# Fitting a nanobody to an actinomycete DUF3618 protein

The target is a DUF3618 domain-containing protein from Actinomycetes.

Target sequence: MRSLGQGPVTGGEEDPRVTELRTAVSRLRRELAALRADFPDRATAEEELAALAAMTCEGVPEIPRLRGSLLVLAGAIGSMSALSGALRAVRAAVDLFGAPARRGQESRPRPDHSSDANSPRS

Its site is formed by two helical stretches, far apart in sequence, and the loops next to them. The surface mixes charged side chains with alanines and other nonpolar residues.

Starting nanobody: QLQLVESGGGLVQAGGSMRLSCAASGTIDGYVIGWHRQAPGKQRELVAKILLFTGDYDDSVKGRFTISRDNTKNTVYLQMNSLKVEDTAVYYCAARYYYDDEPGIWGQGTQVTVSS

Backbone model:
């Protein structure tokens, strides 16, 4: 069964950058939910995290959307020291979608061997 | 070109622990870094891989091995606990771009020998 035309992907791995973003966003959502402090921008932060989570379900998000959401989120919770570790994780995951290290002008390194024992999909 | 250097292998008794290090010559941003192993007479197999935070493990090592990345260094670690004789192999660090199917960069390998 094939589903490459935008359908659900079965048995295959999603883009690992999307996996990392979802993990970081989920962590921050859990930590925000556990935070008992009341603050004015809580609803803004919750909404922006929900938007980021939704983007991880829509394929590979575009970097301008991610950066826009990150700016709003950082403004809402950037002064909350209890959340700083989780916010840094989201920023690092968003940065994975930035300018590619190898796109455009550079060749990828050549493999020195042909005996990978595992399937590329493992 | 990015280069990978493994260290930390050696001889250890069953039930013991060992940590392997994979030091990269430059940034590993955008690379999935994997530890692979090849036991005598067997095909090389992926043991664990990581892009940023999330480790992905072969079933044979889940709960015993932990892959991690030092975000301040270009270094990936494999912490191996509760080692078994079956874990004896040459362990290789390998890098692939996140969009590639197979690693393009390999270290020299480090021997891990688990004695009973």
């Amino acid at each position: 069964m094939r589903s490459l035309g935008q359908g659900p992907v079965t048995g295959g791995e999603e883009d690992p950058r999307v996996t990392e973003l979802r993990t970081a966003v989920s962590r921050l959502r859990r930590e925000l939910a556990a935070l008992r402090a009341d603050f004015p921008d809580r609803a803004t932060a919750e909404e922006e995290l929900a938007a980021l989570a939704a983007m991880t379900c829509e394929g590979v998000p575009e970097i301008p959307r991610l950066r826009g959401s990150l700016l709003v989120l950082a403004g809402a919770i950037g002064s909350m020291s209890a959340l700083s570790g989780a916010l840094r994780a989201v920023r690092a995951a968003v940065d994975l979608f930035g300018a590619p290290a190898r796109r455009g002008q550079e060749s990828r390194p050549r493999p020195d061997h042909s005996s990978d024992a595992n399937s590329p999909r493992s | 070109q990015l280069q990978l250097v493994e260290s930390g292998g050696g001889l250890v008794q069953a039930g013991g622990s060992m940590r392997l290090s994979c030091a990269a010559s430059g940034t590993i941003d955008g690379y999935v870094i994997g530890w692979h192993r090849q036991a005598p007479g067997k095909q090389r197999e992926l043991v664990a891989k990581i892009l940023l935070f999330t480790g992905d493990y072969d079933d044979s090592v889940k709960g015993r091995f932990t892959i991690s990345r030092d975000n301040t260094k270009n270094t990936v670690y494999l912490q191996m606990n509760s080692l078994k004789v079956e874990d004896t192999a040459v362990y290789y660090c390998a890098a692939r771009y996140y969009y590639d199917d197979e690693p393009g960069i390999w270290g020299q390998g480090t021997q891990v020998t688990v004695s009973s």

The structures and effects on binding described here are all computed, and none has been measured in an experiment. Each round changes the parent, meaning the best design so far. Residues are numbered sequentially along each chain, without an antibody numbering scheme.

## Round 1: tyrosine 97 to threonine

Changing tyrosine 97 to threonine in the binder's CDR3 leaves computed binding about level. The tyrosine rests against target Pro109, whereas the threonine has no consistent partner, and the nanobody sits differently. The ring's contact appears dispensable, but removing it brings no gain, so the parent stays.

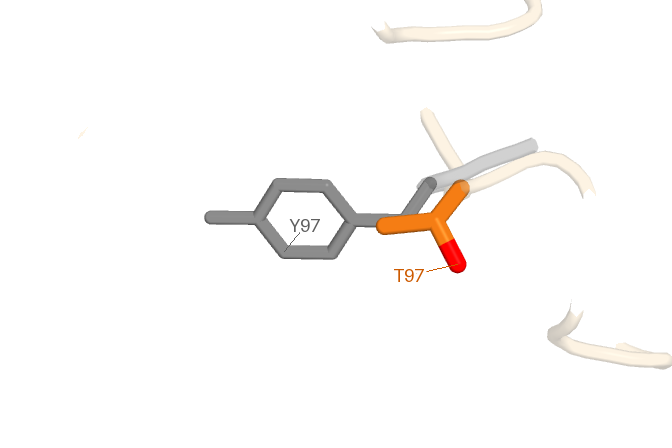
Tyrosine 97 to threonine, with the parent overlaid on the new pose; old side chains are gray, new ones orange, and target residues, when near enough to be drawn, blue. In every panel, a dashed line is a polar contact in that particular model; some don't hold up in repeat predictions, and the text doesn't count them.

## Round 2: tyrosine 97 to aspartate

Changing the same tyrosine 97 to aspartate is expected to hurt. The contact with target Pro109 gives way to a graze of target Arg102. As the pose shifts, binder Tyr98 and Tyr99 gain hydrogen bonds to target Asp15 and Arg17, but binder Phe53 leaves target Ala92. Since threonine is tolerated, the cost probably comes from aspartate itself, perhaps its charge.

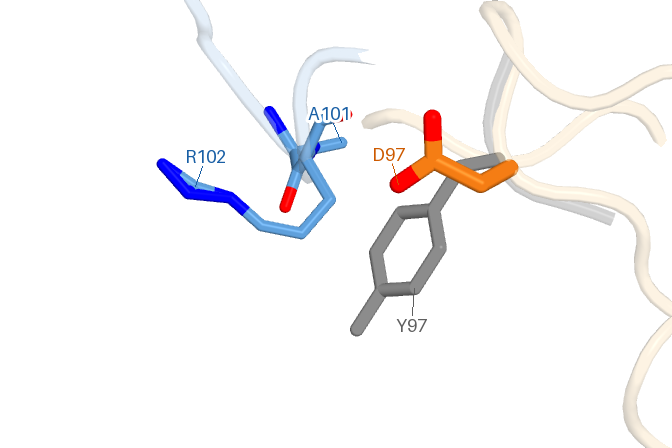
Tyrosine 97 to aspartate near target Ala101 and Arg102, with the parent overlaid on the new pose.

## Round 3: leucine 52 to lysine

Computed binding drops sharply on changing leucine 52 to lysine in CDR2. The leucine lies among target Glu20, Ala92, Ala93 and Leu96, bridging both helices, while its backbone hydrogen-bonds to Glu20. With lysine, the nanobody cannot be placed reliably. A likely reason is the cost of burying a charge against this largely nonpolar patch.

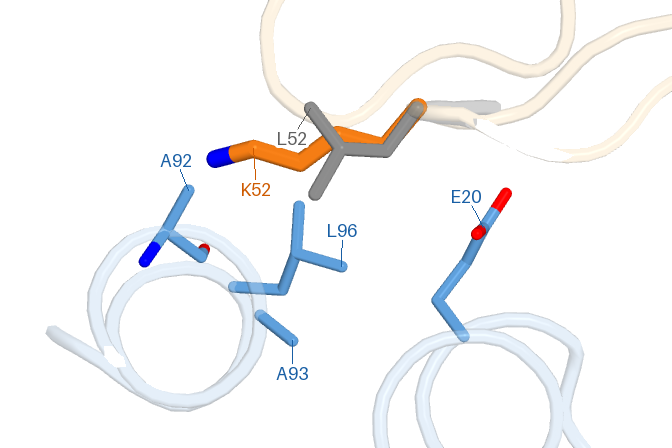
Leucine 52 to lysine, overlaid on the parent's pose, with target Glu20, Ala92, Ala93 and Leu96.

## Round 4: arginine 96 to tyrosine

In CDR3, changing arginine 96 to tyrosine lowers computed binding. The arginine has no lasting contact with the target, and the variant's placement is uncertain, so the contacts do not explain the loss.

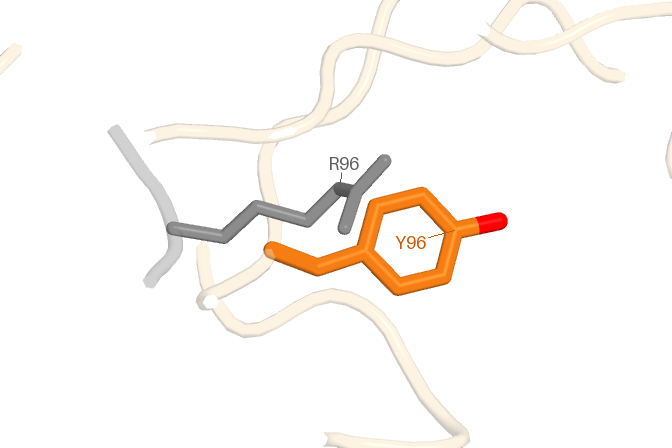
Arginine 96 to tyrosine, with no target residue near enough to draw.

## Round 5: aspartate 101 to glycine

Changing aspartate 101 to glycine, also in CDR3, is expected to make little difference. The pose changes, but neither residue engages the target consistently, which suggests the carboxylate contributes little. The parent keeps its aspartate.

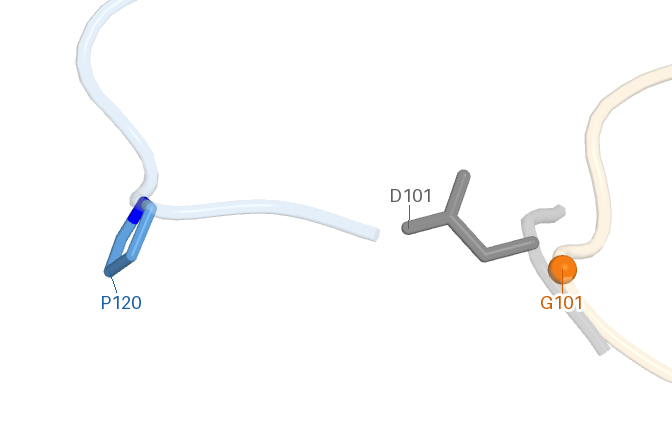
Aspartate 101 to glycine, with target Pro120.

## Round 6: leucine 51 to methionine

Computed binding goes up on changing leucine 51 to methionine in CDR2, and this variant becomes the parent. Both side chains lie against target Pro16, Arg17, Glu20 and Leu96. The pose adjusts, bringing binder Val32 onto target Pro16 and taking binder Phe53 off target Ala92. Methionine is unbranched and more flexible than leucine, so it may follow the same surface more closely.

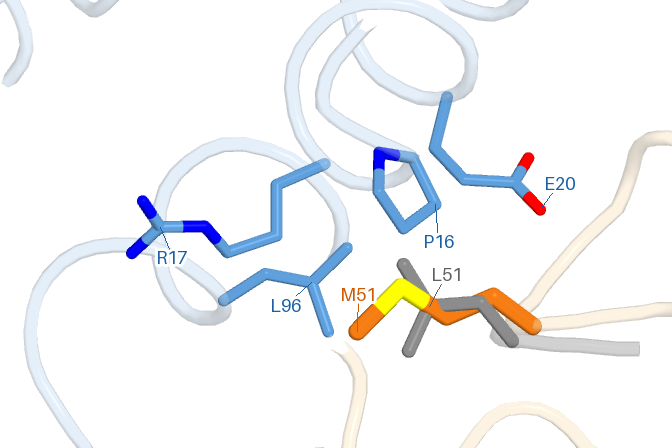
Leucine 51 to methionine among target Pro16, Arg17, Glu20 and Leu96.

## Round 7: leucine 52 to histidine

Changing binder leucine 52 to histidine is expected to hurt badly. In this parent the leucine touches target Glu20, Ala92 and Leu96 and retains its backbone bond to Glu20. The histidine variant finds no convincing pose. Together with the lysine result, this suggests that the patch prefers an aliphatic side chain to a polar one, whether flexible or rigid.

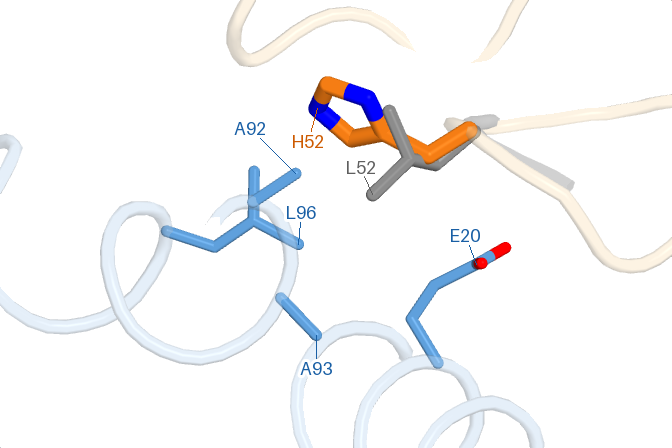
Leucine 52 to histidine beside target Glu20, Ala92, Ala93 and Leu96.

## Round 8: methionine 51 to asparagine

Taking binder methionine 51 to asparagine sends computed binding far down. Methionine covers target Pro16, Arg17, Glu20 and Leu96, while asparagine leaves the complex poorly defined. Even arginine and glutamate offer nonpolar carbon along their side chains, and a short polar amide is probably a poor partner for such a surface.

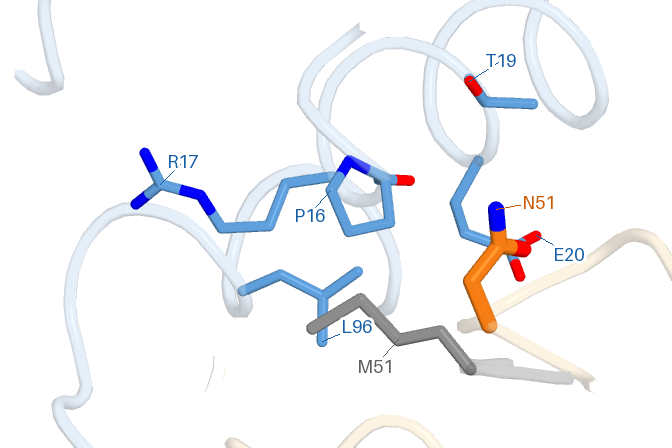
Methionine 51 to asparagine, overlaid on the parent's pose, with target Pro16, Arg17, Thr19, Glu20 and Leu96.

## Round 9: methionine 51 to tyrosine

A large fall in computed binding follows the change of binder methionine 51 to tyrosine. The fit against target Pro16, Arg17, Glu20 and Leu96 is replaced by no dependable arrangement. Tyrosine has ample nonpolar surface, but its rigid ring may be too bulky for a space that accepts leucine and methionine.

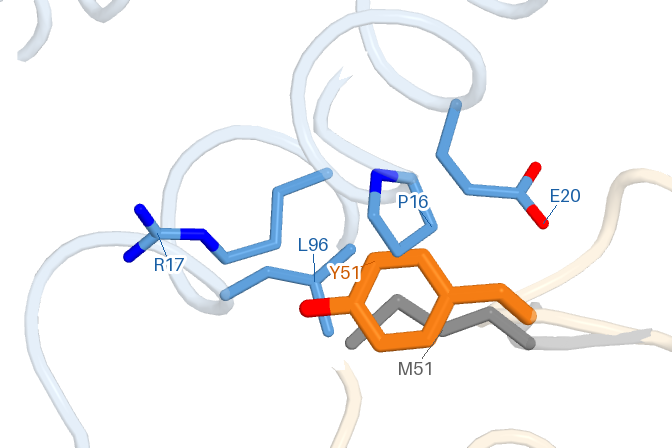
Methionine 51 to tyrosine, overlaid on the parent's pose, with target Pro16, Arg17, Glu20 and Leu96.

## Round 10: phenylalanine 53 to lysine

Changing phenylalanine 53 to lysine in CDR2 is expected to hurt. The nanobody takes a different pose, in which the backbone hydrogen bond to target Glu20 survives but the packing against target Ala89 is gone. The ring therefore seems to supply something that the backbone bond alone cannot.

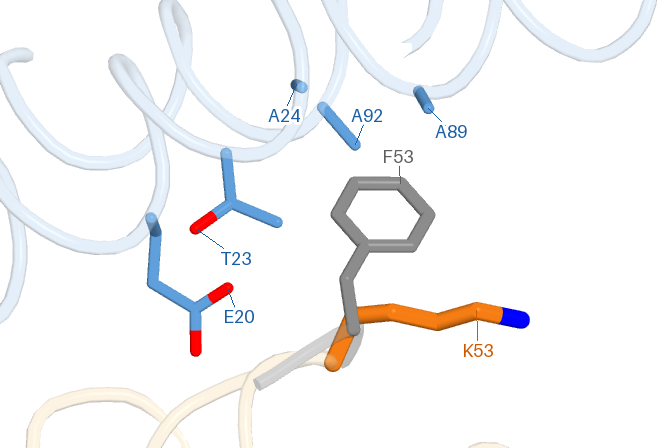
Phenylalanine 53 to lysine, with target Glu20, Thr23, Ala24, Ala89 and Ala92.

## Round 11: glycine 30 to alanine

In CDR1, changing glycine 30 to alanine is expected to help, and it is carried forward alongside Met51. Glycine has no regular partner, while alanine just brushes target Asp95 and Leu96 in a new pose. So light a touch may not account for the gain. Alanine also restricts the backbone, which could steady the loop.

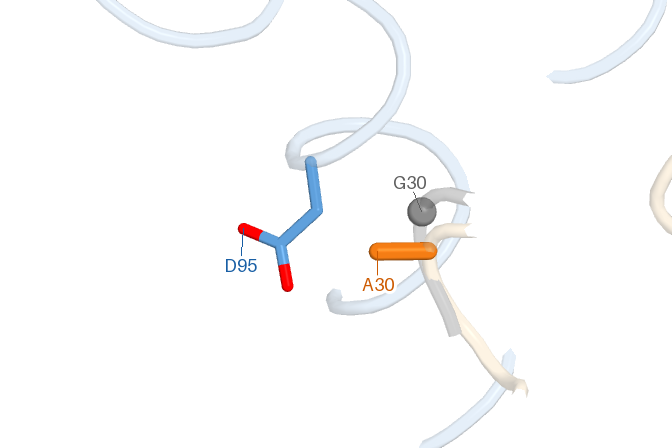
Glycine 30 to alanine near target Asp95, with the parent overlaid on the new pose.

## Round 12: tyrosine 98 to valine

Computed binding falls steeply on changing tyrosine 98 to valine in CDR3. The tyrosine lies against target Pro16 and Arg17, and the variant has no trustworthy pose. Aromatic faces pair well with proline rings and arginine side chains, and a short, branched valine probably cannot reach or cover them.

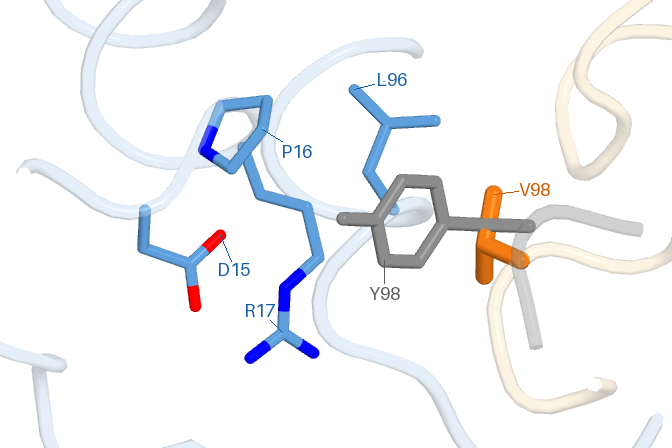
Tyrosine 98 to valine, with target Asp15, Pro16, Arg17 and Leu96.

## Round 13: phenylalanine 53 to lysine

Repeated on the parent carrying Ala30, the change of binder phenylalanine 53 to lysine is expected to hurt severely. The ring now rests on target Glu20, Thr23 and Ala24, and with lysine the nanobody cannot be positioned with any assurance. The penalty is larger than in round 10, perhaps because this pose depends more on the ring.

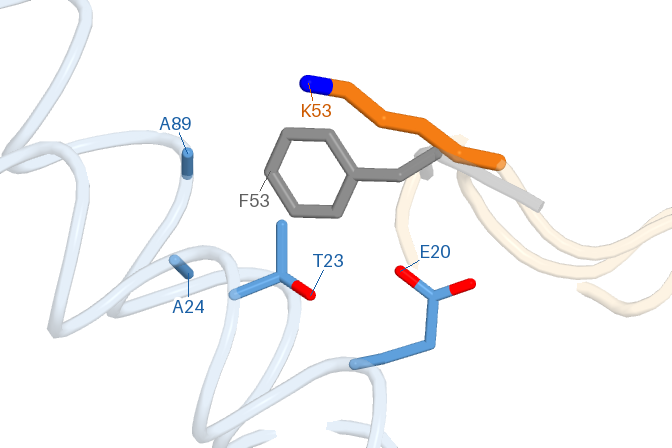
Phenylalanine 53 to lysine, with target Glu20, Thr23, Ala24 and Ala89.

## Round 14: tyrosine 31 to methionine

Changing tyrosine 31 to methionine in CDR1 raises computed binding, so Met31 joins Ala30 and Met51 in the parent. Neither side chain holds a contact with the target, but the pose shifts and binder Ala30 settles against target Asp95. The benefit looks indirect, possibly arising from how the loop sits.

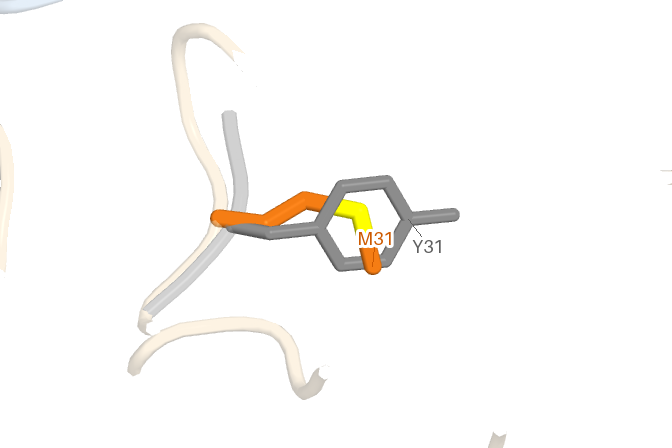
Tyrosine 31 to methionine, with the parent overlaid on the new pose and no target residue within drawing range.

## Round 15: tyrosine 99 to lysine

Changing tyrosine 99 to lysine in CDR3 is expected to hurt a great deal. The tyrosine hydrogen-bonds to target Arg17 and the backbone of target Phe97, and lies along the target loop at Gly98, Ala99 and Pro100. Lysine keeps none of this, and the pose changes. It lacks the flat ring and hydroxyl, and its charge may be unwelcome beside the arginine.

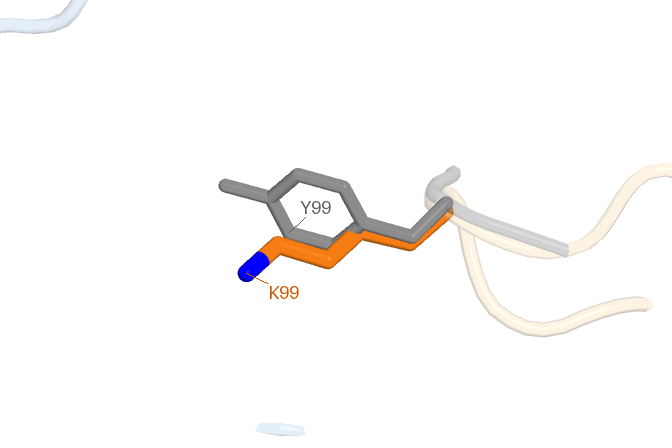
Tyrosine 99 to lysine, with the parent overlaid on the new pose and no target residue near enough to show.

## Round 16: alanine 30 to proline

Computed binding goes down on changing binder alanine 30 to proline. Packing against target Asp95 is traded for a faint touch on target Leu96, and the shifted pose takes binder Leu52 off target Ala89. If alanine works by steadying the loop, proline may constrain it to a less suitable shape.

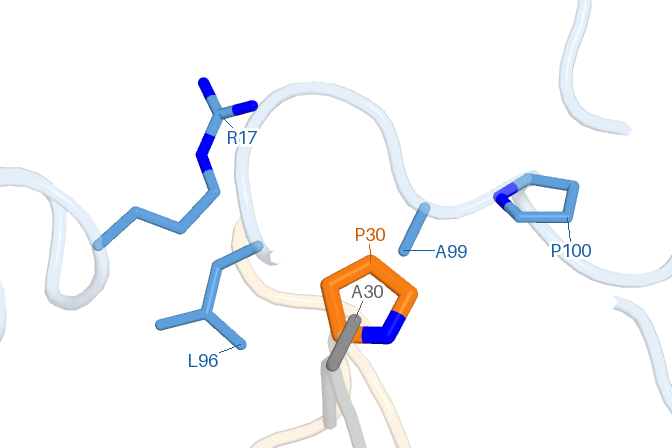
Alanine 30 to proline near target Arg17, Leu96, Ala99 and Pro100, with the parent overlaid on the new pose.

## Round 17: aspartate 56 to threonine

In CDR2, changing aspartate 56 to threonine leaves computed binding essentially unchanged. The pose shifts, but neither residue has a stable partner on the target. The change is not kept.

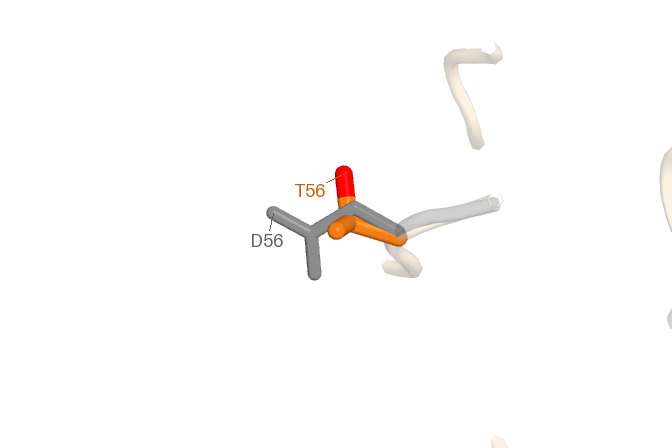
Aspartate 56 to threonine, with the parent overlaid on the new pose and no target residue close enough to draw.

## Round 18: proline 103 to threonine

Changing proline 103 to threonine in CDR3 is expected neither to help nor to hurt. The pose moves, with no persistent target contact here before or after, and the proline's rigidity seems unnecessary. The parent stays as it is.

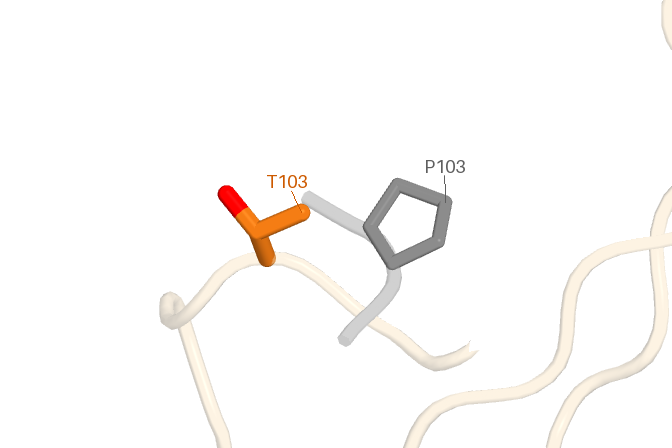
Proline 103 to threonine, with the parent overlaid on the new pose and no target residue within drawing range.

## The best design and what the target wants

The best design is the round 14 variant, which combines glycine 30 to alanine, tyrosine 31 to methionine and leucine 51 to methionine. Its computed binding is far above that of the start, and its interface is predicted with confidence.

Final nanobody: QLQLVESGGGLVQAGGSMRLSCAASGTIDAMVIGWHRQAPGKQRELVAKIMLFTGDYDDSVKGRFTISRDNTKNTVYLQMNSLKVEDTAVYYCAARYYYDDEPGIWGQGTQVTVSS

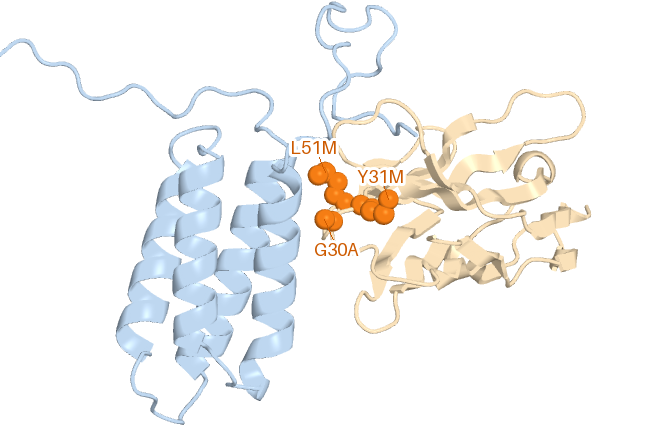
The whole final complex, with the target pale blue, the binder pale orange and the side chains that differ from the start as orange spheres.

The predictions favor an interface centered on CDR2. Target Glu20 takes hydrogen bonds from the backbones of binder Leu52, Phe53 and Thr54 and from the Thr54 side chain. Around this polar anchor, position 51 does best with a flexible, nonpolar methionine. Position 52 favors leucine against target Ala89, Ala92 and Ala93, and position 53 an aromatic ring over target Glu20, Thr23 and Ala24.

In CDR3, the predictions favor tyrosines at 98 and 99, both engaging target Arg17 and the second also lining the loop after target Phe97. In CDR1, they prefer a small alanine at 30 against target Asp95, and methionine at 31, apparently for indirect reasons. Target Arg88 also forms a salt bridge with binder Asp29 and a backbone hydrogen bond with framework Asn71, although no round tests either.

The changes predicted to hurt, and so to avoid, are polar or charged residues at binder positions 51 to 53, a bulky ring at 51, loss of the tyrosine at 98 or 99, proline at 30, tyrosine at 96 and aspartate at 97. Threonine at 56, 97 or 103 and glycine at 101 are tolerated but bring no computed gain.